Recognition of an endonuclease surface by a minibinder

A methionine on one of the strands of the target, an endonuclease, offers its flexible, nonpolar side chain to a binding partner. Leucine, valine and tyrosine extend this strand surface, and the surrounding loops carry a mixture of polar, charged and nonpolar residues. The partner here is a helical minibinder of 79 residues. All structures and effects on binding are computed estimates, and none has been tested by experiment.

Target sequence: MDNEPKDKRNIGRNQIVSNAGLYYVCYELSKRGWNSLPTTRNARGIDIVIYNRDGTKMHTIQVKALTSDKSPAPFGSTLDNLIAEYIIVVNNVLDAPNLYIVDTETAKELIHKGEKDGRKSYWFQFKDYKKFKDNWSVLGES

Starting binder sequence: SYSDIDFDKLSKEERKKLMKEGLKEAEEIFRKYREKHGESNPIYKNALKILKTLRKILKIGDVELFFMLLRFMKRLAQQ

Backbone model:
Amino acid sequence: MDNEPKDKRNIGRNQIVSNAGLYYVCYELSKRGWNSLPTTRNARGIDIVIYNRDGTKMHTIQVKALTSDKSPAPFGSTLDNLIAEYIIVVNNVLDAPNLYIVDTETAKELIHKGEKDGRKSYWFQFKDYKKFKDNWSVLGES
Amino acid sequence: SYSDIDFDKLSKEERKKLMKEGLKEAEEIFRKYREKHGESNPIYKNALKILKTLRKILKIGDVELFFMLLRFMKRLAQQ
């Protein structure tokens, strides 16, 4: 419930932000030699499947797009849907985007768990993800 | 063929049954990959990664993502 927009006016903006992030990541991956296959609108853990030309490498990616340059990336009330191999955070997505690439197991060690009134929330804070800026090499060579 | 199915017309139970049938197919594809390519081959490693991901997607219940990834696995198997 906490992941849904509170106001219908905000639904269009959230979709624009998410789409901008997804397409920008696909553009940057393409420049680096990856074929990309974005998933359907209802995917909850994998936003992109990437593979190299000869099919010898394949990765799954979740994208988190943010409008601010230092905002935490939200992961909802559970990490059970965090099933992609890599996370890419895109901050400042509507202006001058920055990209932060991290394997999911490392990210899980750094993701902050908040709890208020028995309700859990998970956040990947800027102070923890900033060191992964332009960390494209973690995907290996295309 | 799963490509002809309108998932929106299926009940939750029908979707889960279909994904379980698809998972059996994925397990057979993986088994054939292991036999053909050996465990050190990148093609086998990709097949194993896909199979593990399909099991996670089944637990989430995302039928569209499940069959998108299964189709991708089948495409790799044709190479």

In the starting model, the binder's helix 2 lays P42, N46, K49 and I50 along target residues G55 to H59, while its K56 and I60 reach target I83. From helix 3, L65 and M68 meet target T39, and F72 rests on target V49, Y51 and M58. Each variant is made from, and compared with, the best design so far, called the reference. All replacements are in the binder.

The first variant is K49R+D62Y. Binder K49 lies against target M58 and E85, forms hydrogen bonds to the M58 backbone and to H59, and makes a salt bridge with E85. D62, in a binder loop, only grazes target N42, A43 and R44. The pair is predicted to be severely damaging, and the binder can no longer be placed reliably. Arginine keeps the positive charge, but its broad guanidinium group may fit poorly where the lysine's compact amine sits. The new tyrosine could also be responsible.

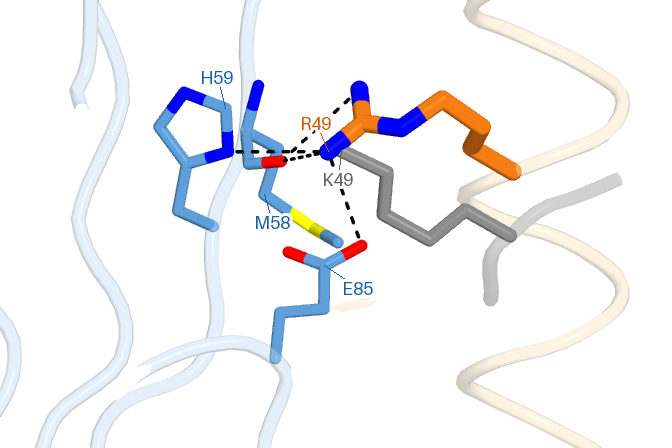
K49R, with the old side chain in gray, the new one in orange, and target M58, H59 and E85 in blue. Only one of the repeated predictions is pictured each time, with dashes for its possible hydrogen bonds; the description keeps to bonds found in a majority of the models.

K49R+E64K repeats the replacement beside target M58 and E85 and reverses a charge in helix 3, where E64 brushes target T40 and R41. This combination is predicted to be damaging, again with no dependable binding geometry. Suspicion falls on the shared arginine, although a lysine near target R41 could bring a repulsion of its own.

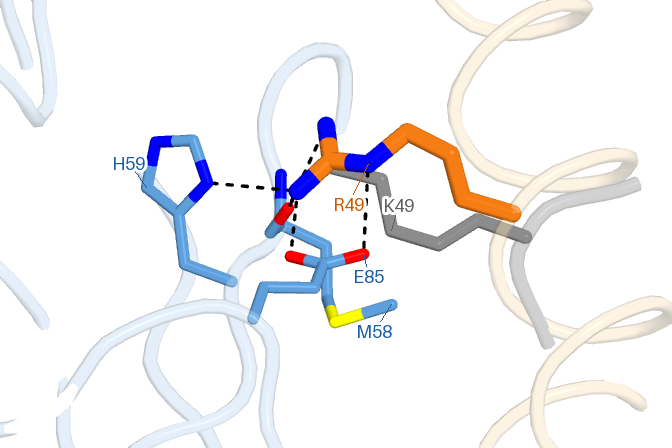
K49R beside target M58, H59 and E85.

I43K alters a helix 2 isoleucine that has no lasting contact with the target. It is predicted to be strongly advantageous, and the variant becomes the reference. The lysine reaches the edge of the target loop formed by D54, G55 and T56. Attraction to D54, or the removal of an exposed nonpolar side chain, may help, but such light contacts do not fully explain so large a gain.

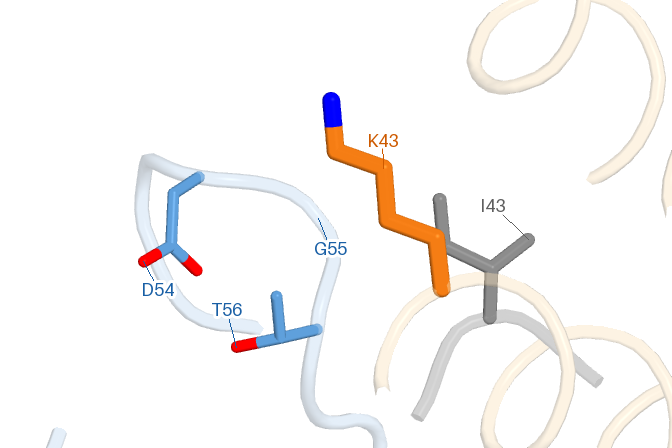
I43K with target D54, G55 and T56.

G61Y puts an aromatic ring on a binder loop glycine that makes no persistent target contact. The replacement is predicted to be damaging. The tyrosine finds no steady partner either, so the cause may lie within the binder, since glycine permits backbone turns that are costly for other residues.

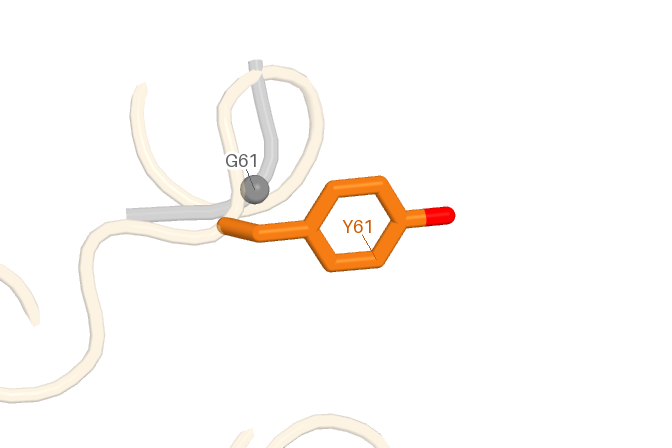
G61Y, with no target residue near enough to be shown.

In T53I, the residue replaced is a helix 2 threonine in light contact with target I46, M58 and T60. The change is predicted to be highly damaging. Isoleucine only skims target I46 and T60, and contacts shift elsewhere. Binder N46 gains packing against target M58, as does binder F72 against target V49. However, N46 loses its contact with target T56 and its hydrogen bond to the M58 backbone, and binder K49 loses its bond to target H59. The larger side chain may nudge the helix away from its polar partners.

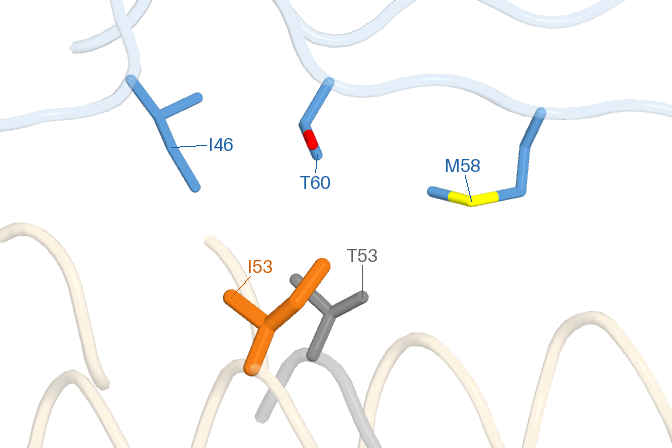
T53I among target I46, M58 and T60.

E21K reverses a charge in helix 1, at a position with no regular target contact. It is predicted to be tolerated, with essentially no change, and is not carried forward. The lysine also stays clear of the target, which suggests that added positive charge is not useful merely for being on the binder.

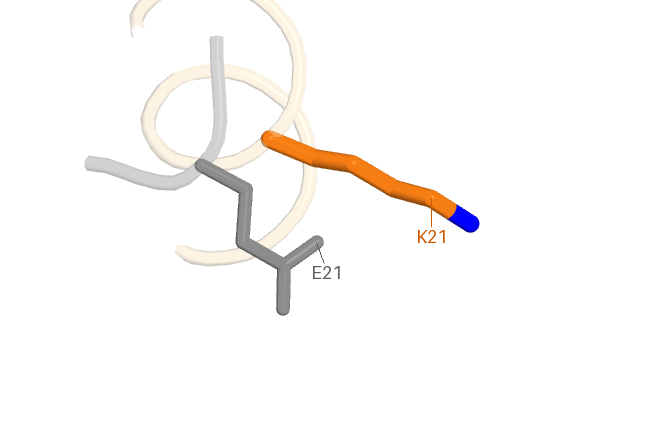
E21K, with no target residue within drawing range.

L51I+L76V exchanges two leucines for residues that branch close to the backbone. L51, in helix 2, is off the interface, while L76, in helix 3, rests against target G55. Together the replacements are predicted to be damaging. I51 remains out of contact, and the shorter V76 hardly reaches G55. Looser packing there or the weaker helix preference of both new residues could account for the loss.

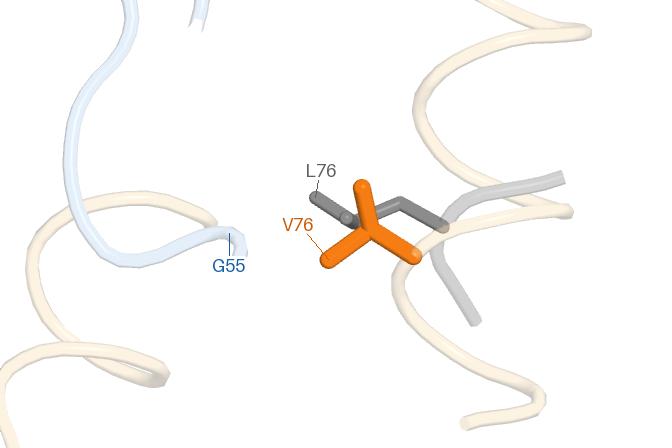
L76V next to target G55.

K49F+L76S replaces both the lysine that engages target M58, H59 and E85 and the leucine against target G55. The variant is predicted to be severely damaging, and its position on the target is uncertain. Phenylalanine cannot supply the lysine's salt bridge or side-chain hydrogen bonds, and serine offers little packing surface, so either may contribute.

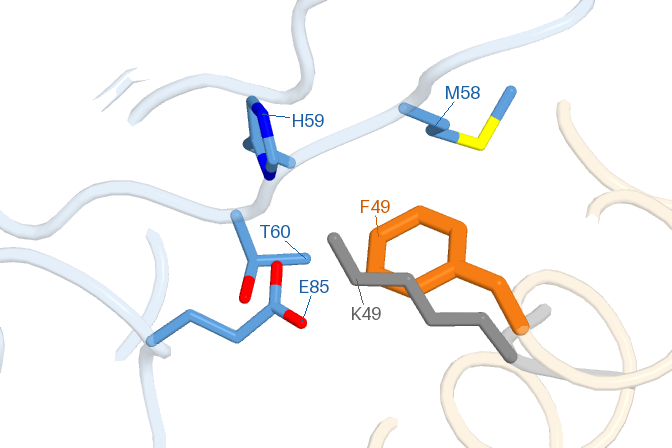
K49F with target M58, H59, T60 and E85.

N46Y+K49H changes neighboring turns of helix 2. In the reference, N46 hydrogen bonds to the backbone of target G55 and M58 and lies against T56 and K57, while binder K49 pairs with target E85. The prediction is a strongly damaging effect, with no trustworthy model of the complex. Tyrosine may be too bulky so near the target backbone, and histidine is shorter than lysine and mostly uncharged.

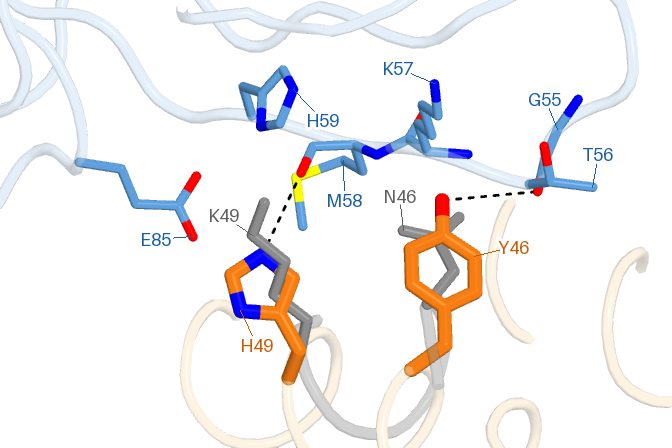
N46Y+K49H with target G55, T56, K57, M58, H59 and E85.

P42A+K49I replaces the proline that leans on target T56, together with the lysine at target M58, H59 and E85. This variant is predicted to be very damaging, and no clear docking arrangement emerges. A plausible cause is that isoleucine leaves the lysine's polar partners unsatisfied, though the effect of losing the proline cannot be separated.

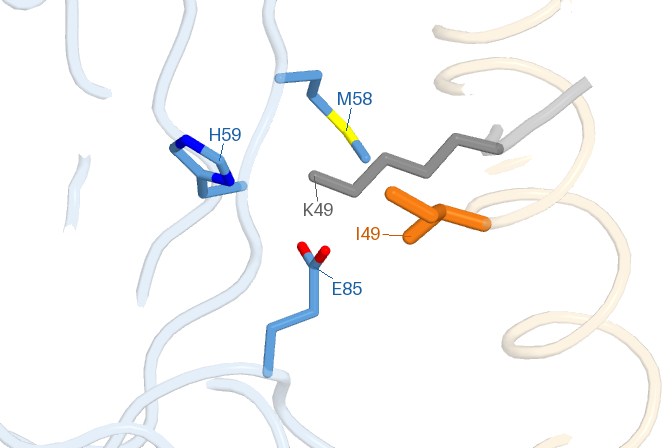
K49I facing target M58, H59 and E85.

K49M changes only the lysine that links target M58, H59 and E85. The single replacement is predicted to be severely damaging and leaves the binding mode unresolved. Methionine is a useful comparison because it keeps a long, unbranched chain while lacking the charged amine. Packing alone therefore appears insufficient here, and the salt bridge and hydrogen bonds probably anchor the helix.

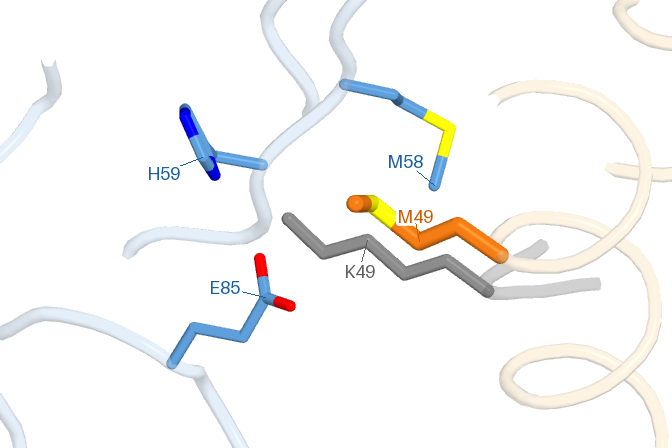
K49M alongside target M58, H59 and E85.

I60Y acts at the end of helix 2, where the reference isoleucine contacts target R44 and I83. Tyrosine is predicted to be tolerated, without a net gain, so the reference keeps I60. The ring lies against target N81 and I83, and binder R75 gains a hydrogen bond to target Y51. This edge of the site seems roomy enough for either an aliphatic or an aromatic side chain.

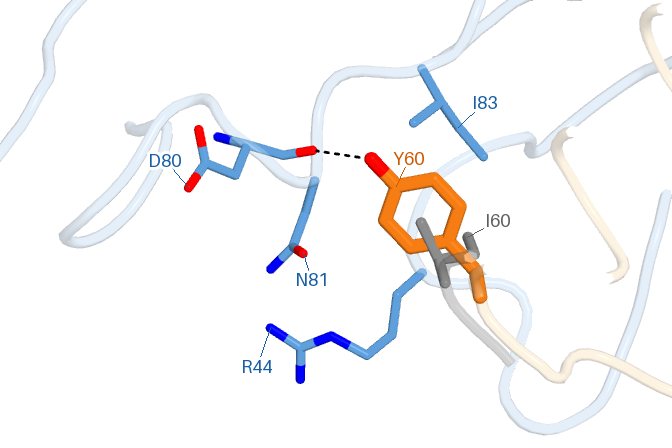
I60Y near target R44, D80, N81 and I83.

I50K+L76V replaces the helix 2 isoleucine that presses on target M58 and the leucine beside target G55. The combination is predicted to be highly damaging. K50 still touches M58, bonds to its backbone and forms a salt bridge with target E85, while V76 meets target T56. Meanwhile, binder P42 and N46 lose contact with T56, and N46 loses its bond to the G55 backbone. The new polar contacts look attractive individually, but they seem to come at the expense of the fit along this target loop.

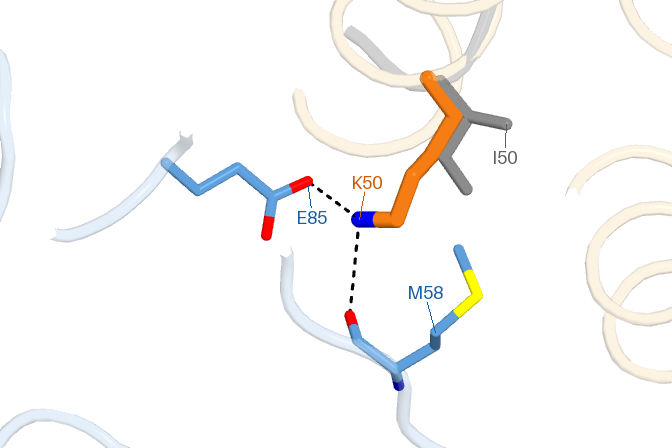
I50K with target M58 and E85, the old binder superimposed on the new pose.

N46V+R75Y involves both interface helices. N46 bonds to the backbone of target G55 and M58 and touches T56 and K57, whereas R75, in helix 3, has only glancing contact with target L37. The pair is predicted to be advantageous and joins I43K in the new reference. V46 fits against target T56, K57 and M58, and Y75 against target Y51. Binder K43, L65 and F72 gain packing with target T56, A43 and V49, respectively, although binder K49 gives up its bond to target H59. Broader nonpolar contact apparently outweighs the lost hydrogen bonds, but neither replacement can be credited alone.

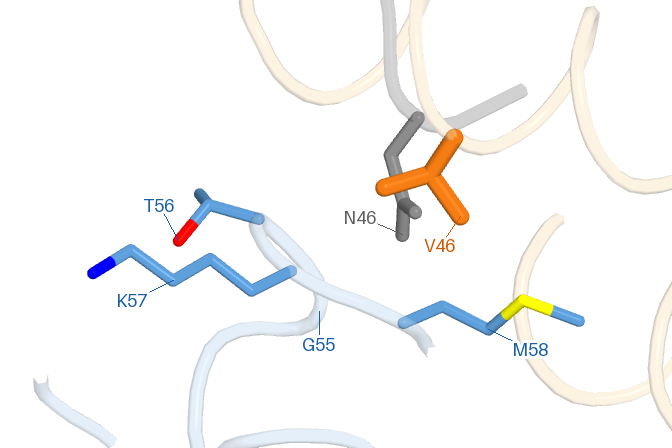
N46V with target G55, T56, K57 and M58.

N41D adds a negative charge in the loop just before helix 2, where the asparagine has no stable target contact. The change is predicted to be tolerated and about neutral, and it is not retained. Aspartate likewise leaves the target alone, and its similar shape probably preserves the loop.

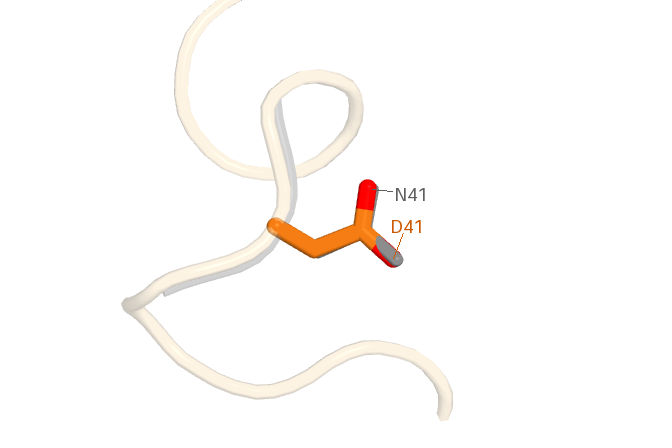
N41D, with no target residue close enough to appear.

I50K is now made by itself, replacing the isoleucine that lies on target M58. It is predicted to be severely damaging, and the binder has no well-defined placement. With binder L76 intact, lysine at position 50 is enough to cause a large loss in this reference. The likely reason is that the methionine is better covered by a nonpolar side chain than by a charged one that favors water.

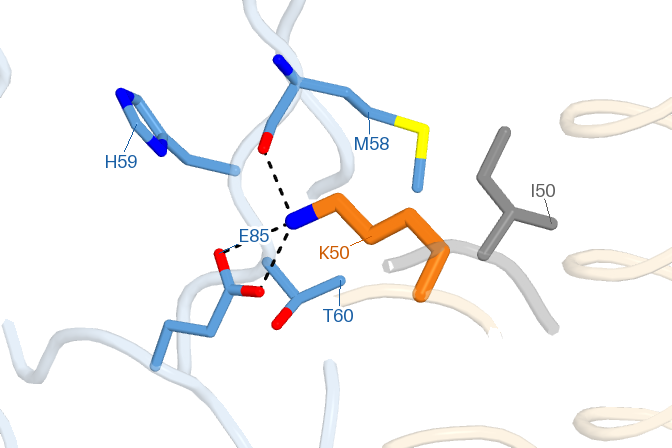
I50K with target M58, H59, T60 and E85.

K49A+I57W shortens one helix 2 side chain and enlarges another. K49 still bonds to the backbone of target M58 and pairs with E85, while binder I57 sits at the fringe of target I46 and I83. The result is predicted to be strongly damaging, with no credible bound arrangement. Loss of the lysine's amine would agree with the earlier variants, though crowding by tryptophan may add to it.

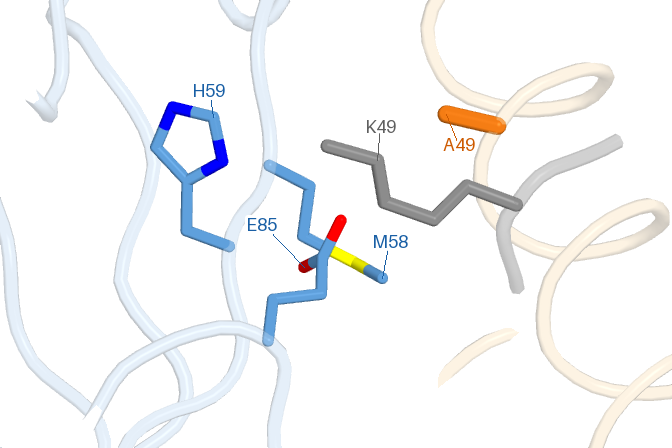
K49A opposite target M58, H59 and E85.

The best design overall is I43K+N46V+R75Y. Its modeled interface is well defined, and relative to the start the replacements are together predicted to be strongly advantageous.

Final binder sequence: SYSDIDFDKLSKEERKKLMKEGLKEAEEIFRKYREKHGESNPKYKVALKILKTLRKILKIGDVELFFMLLRFMKYLAQQ

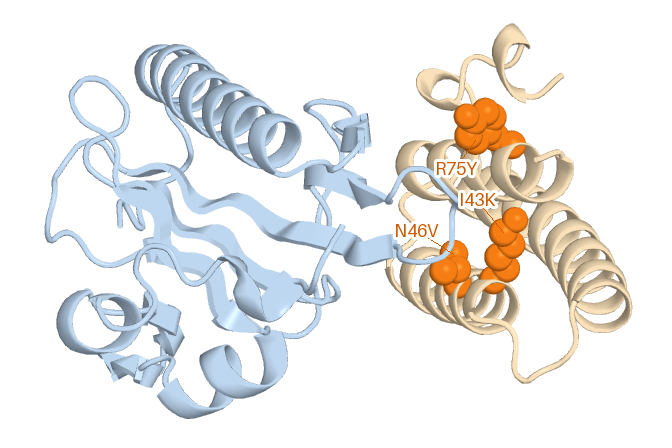
The whole final complex, with the target in pale blue, the binder in pale orange and the side chains that differ from the start as orange spheres.

The predictions favor a binder that surrounds target M58 with nonpolar side chains while satisfying the polar groups beside it. Binder V46, I50 and F72 provide the cover, with F72 also spanning target L37, V49 and Y51. Binder K49 bonds to the M58 backbone and pairs with target E85. Lysine is preferred to isoleucine at binder position 43, beside target T56, and valine at 46 is favored in combination with a tyrosine at 75 that meets target Y51. Around this center, binder P42 touches target T56, binder L65 and M68 cover target T39, and binder D62 bonds to the backbone of target R44. Binder K56 and I60 meet target I83, where tyrosine at 60 is also acceptable.

The predictions argue most clearly against removing the amine of binder K49, placing lysine at 50 or enlarging T53 to isoleucine. They also favor keeping glycine at 61 and, less certainly, leucine at 76, which is never replaced alone. On this surface, a new contact appears worthwhile only if helix 2 stays seated along the target's loop and strand.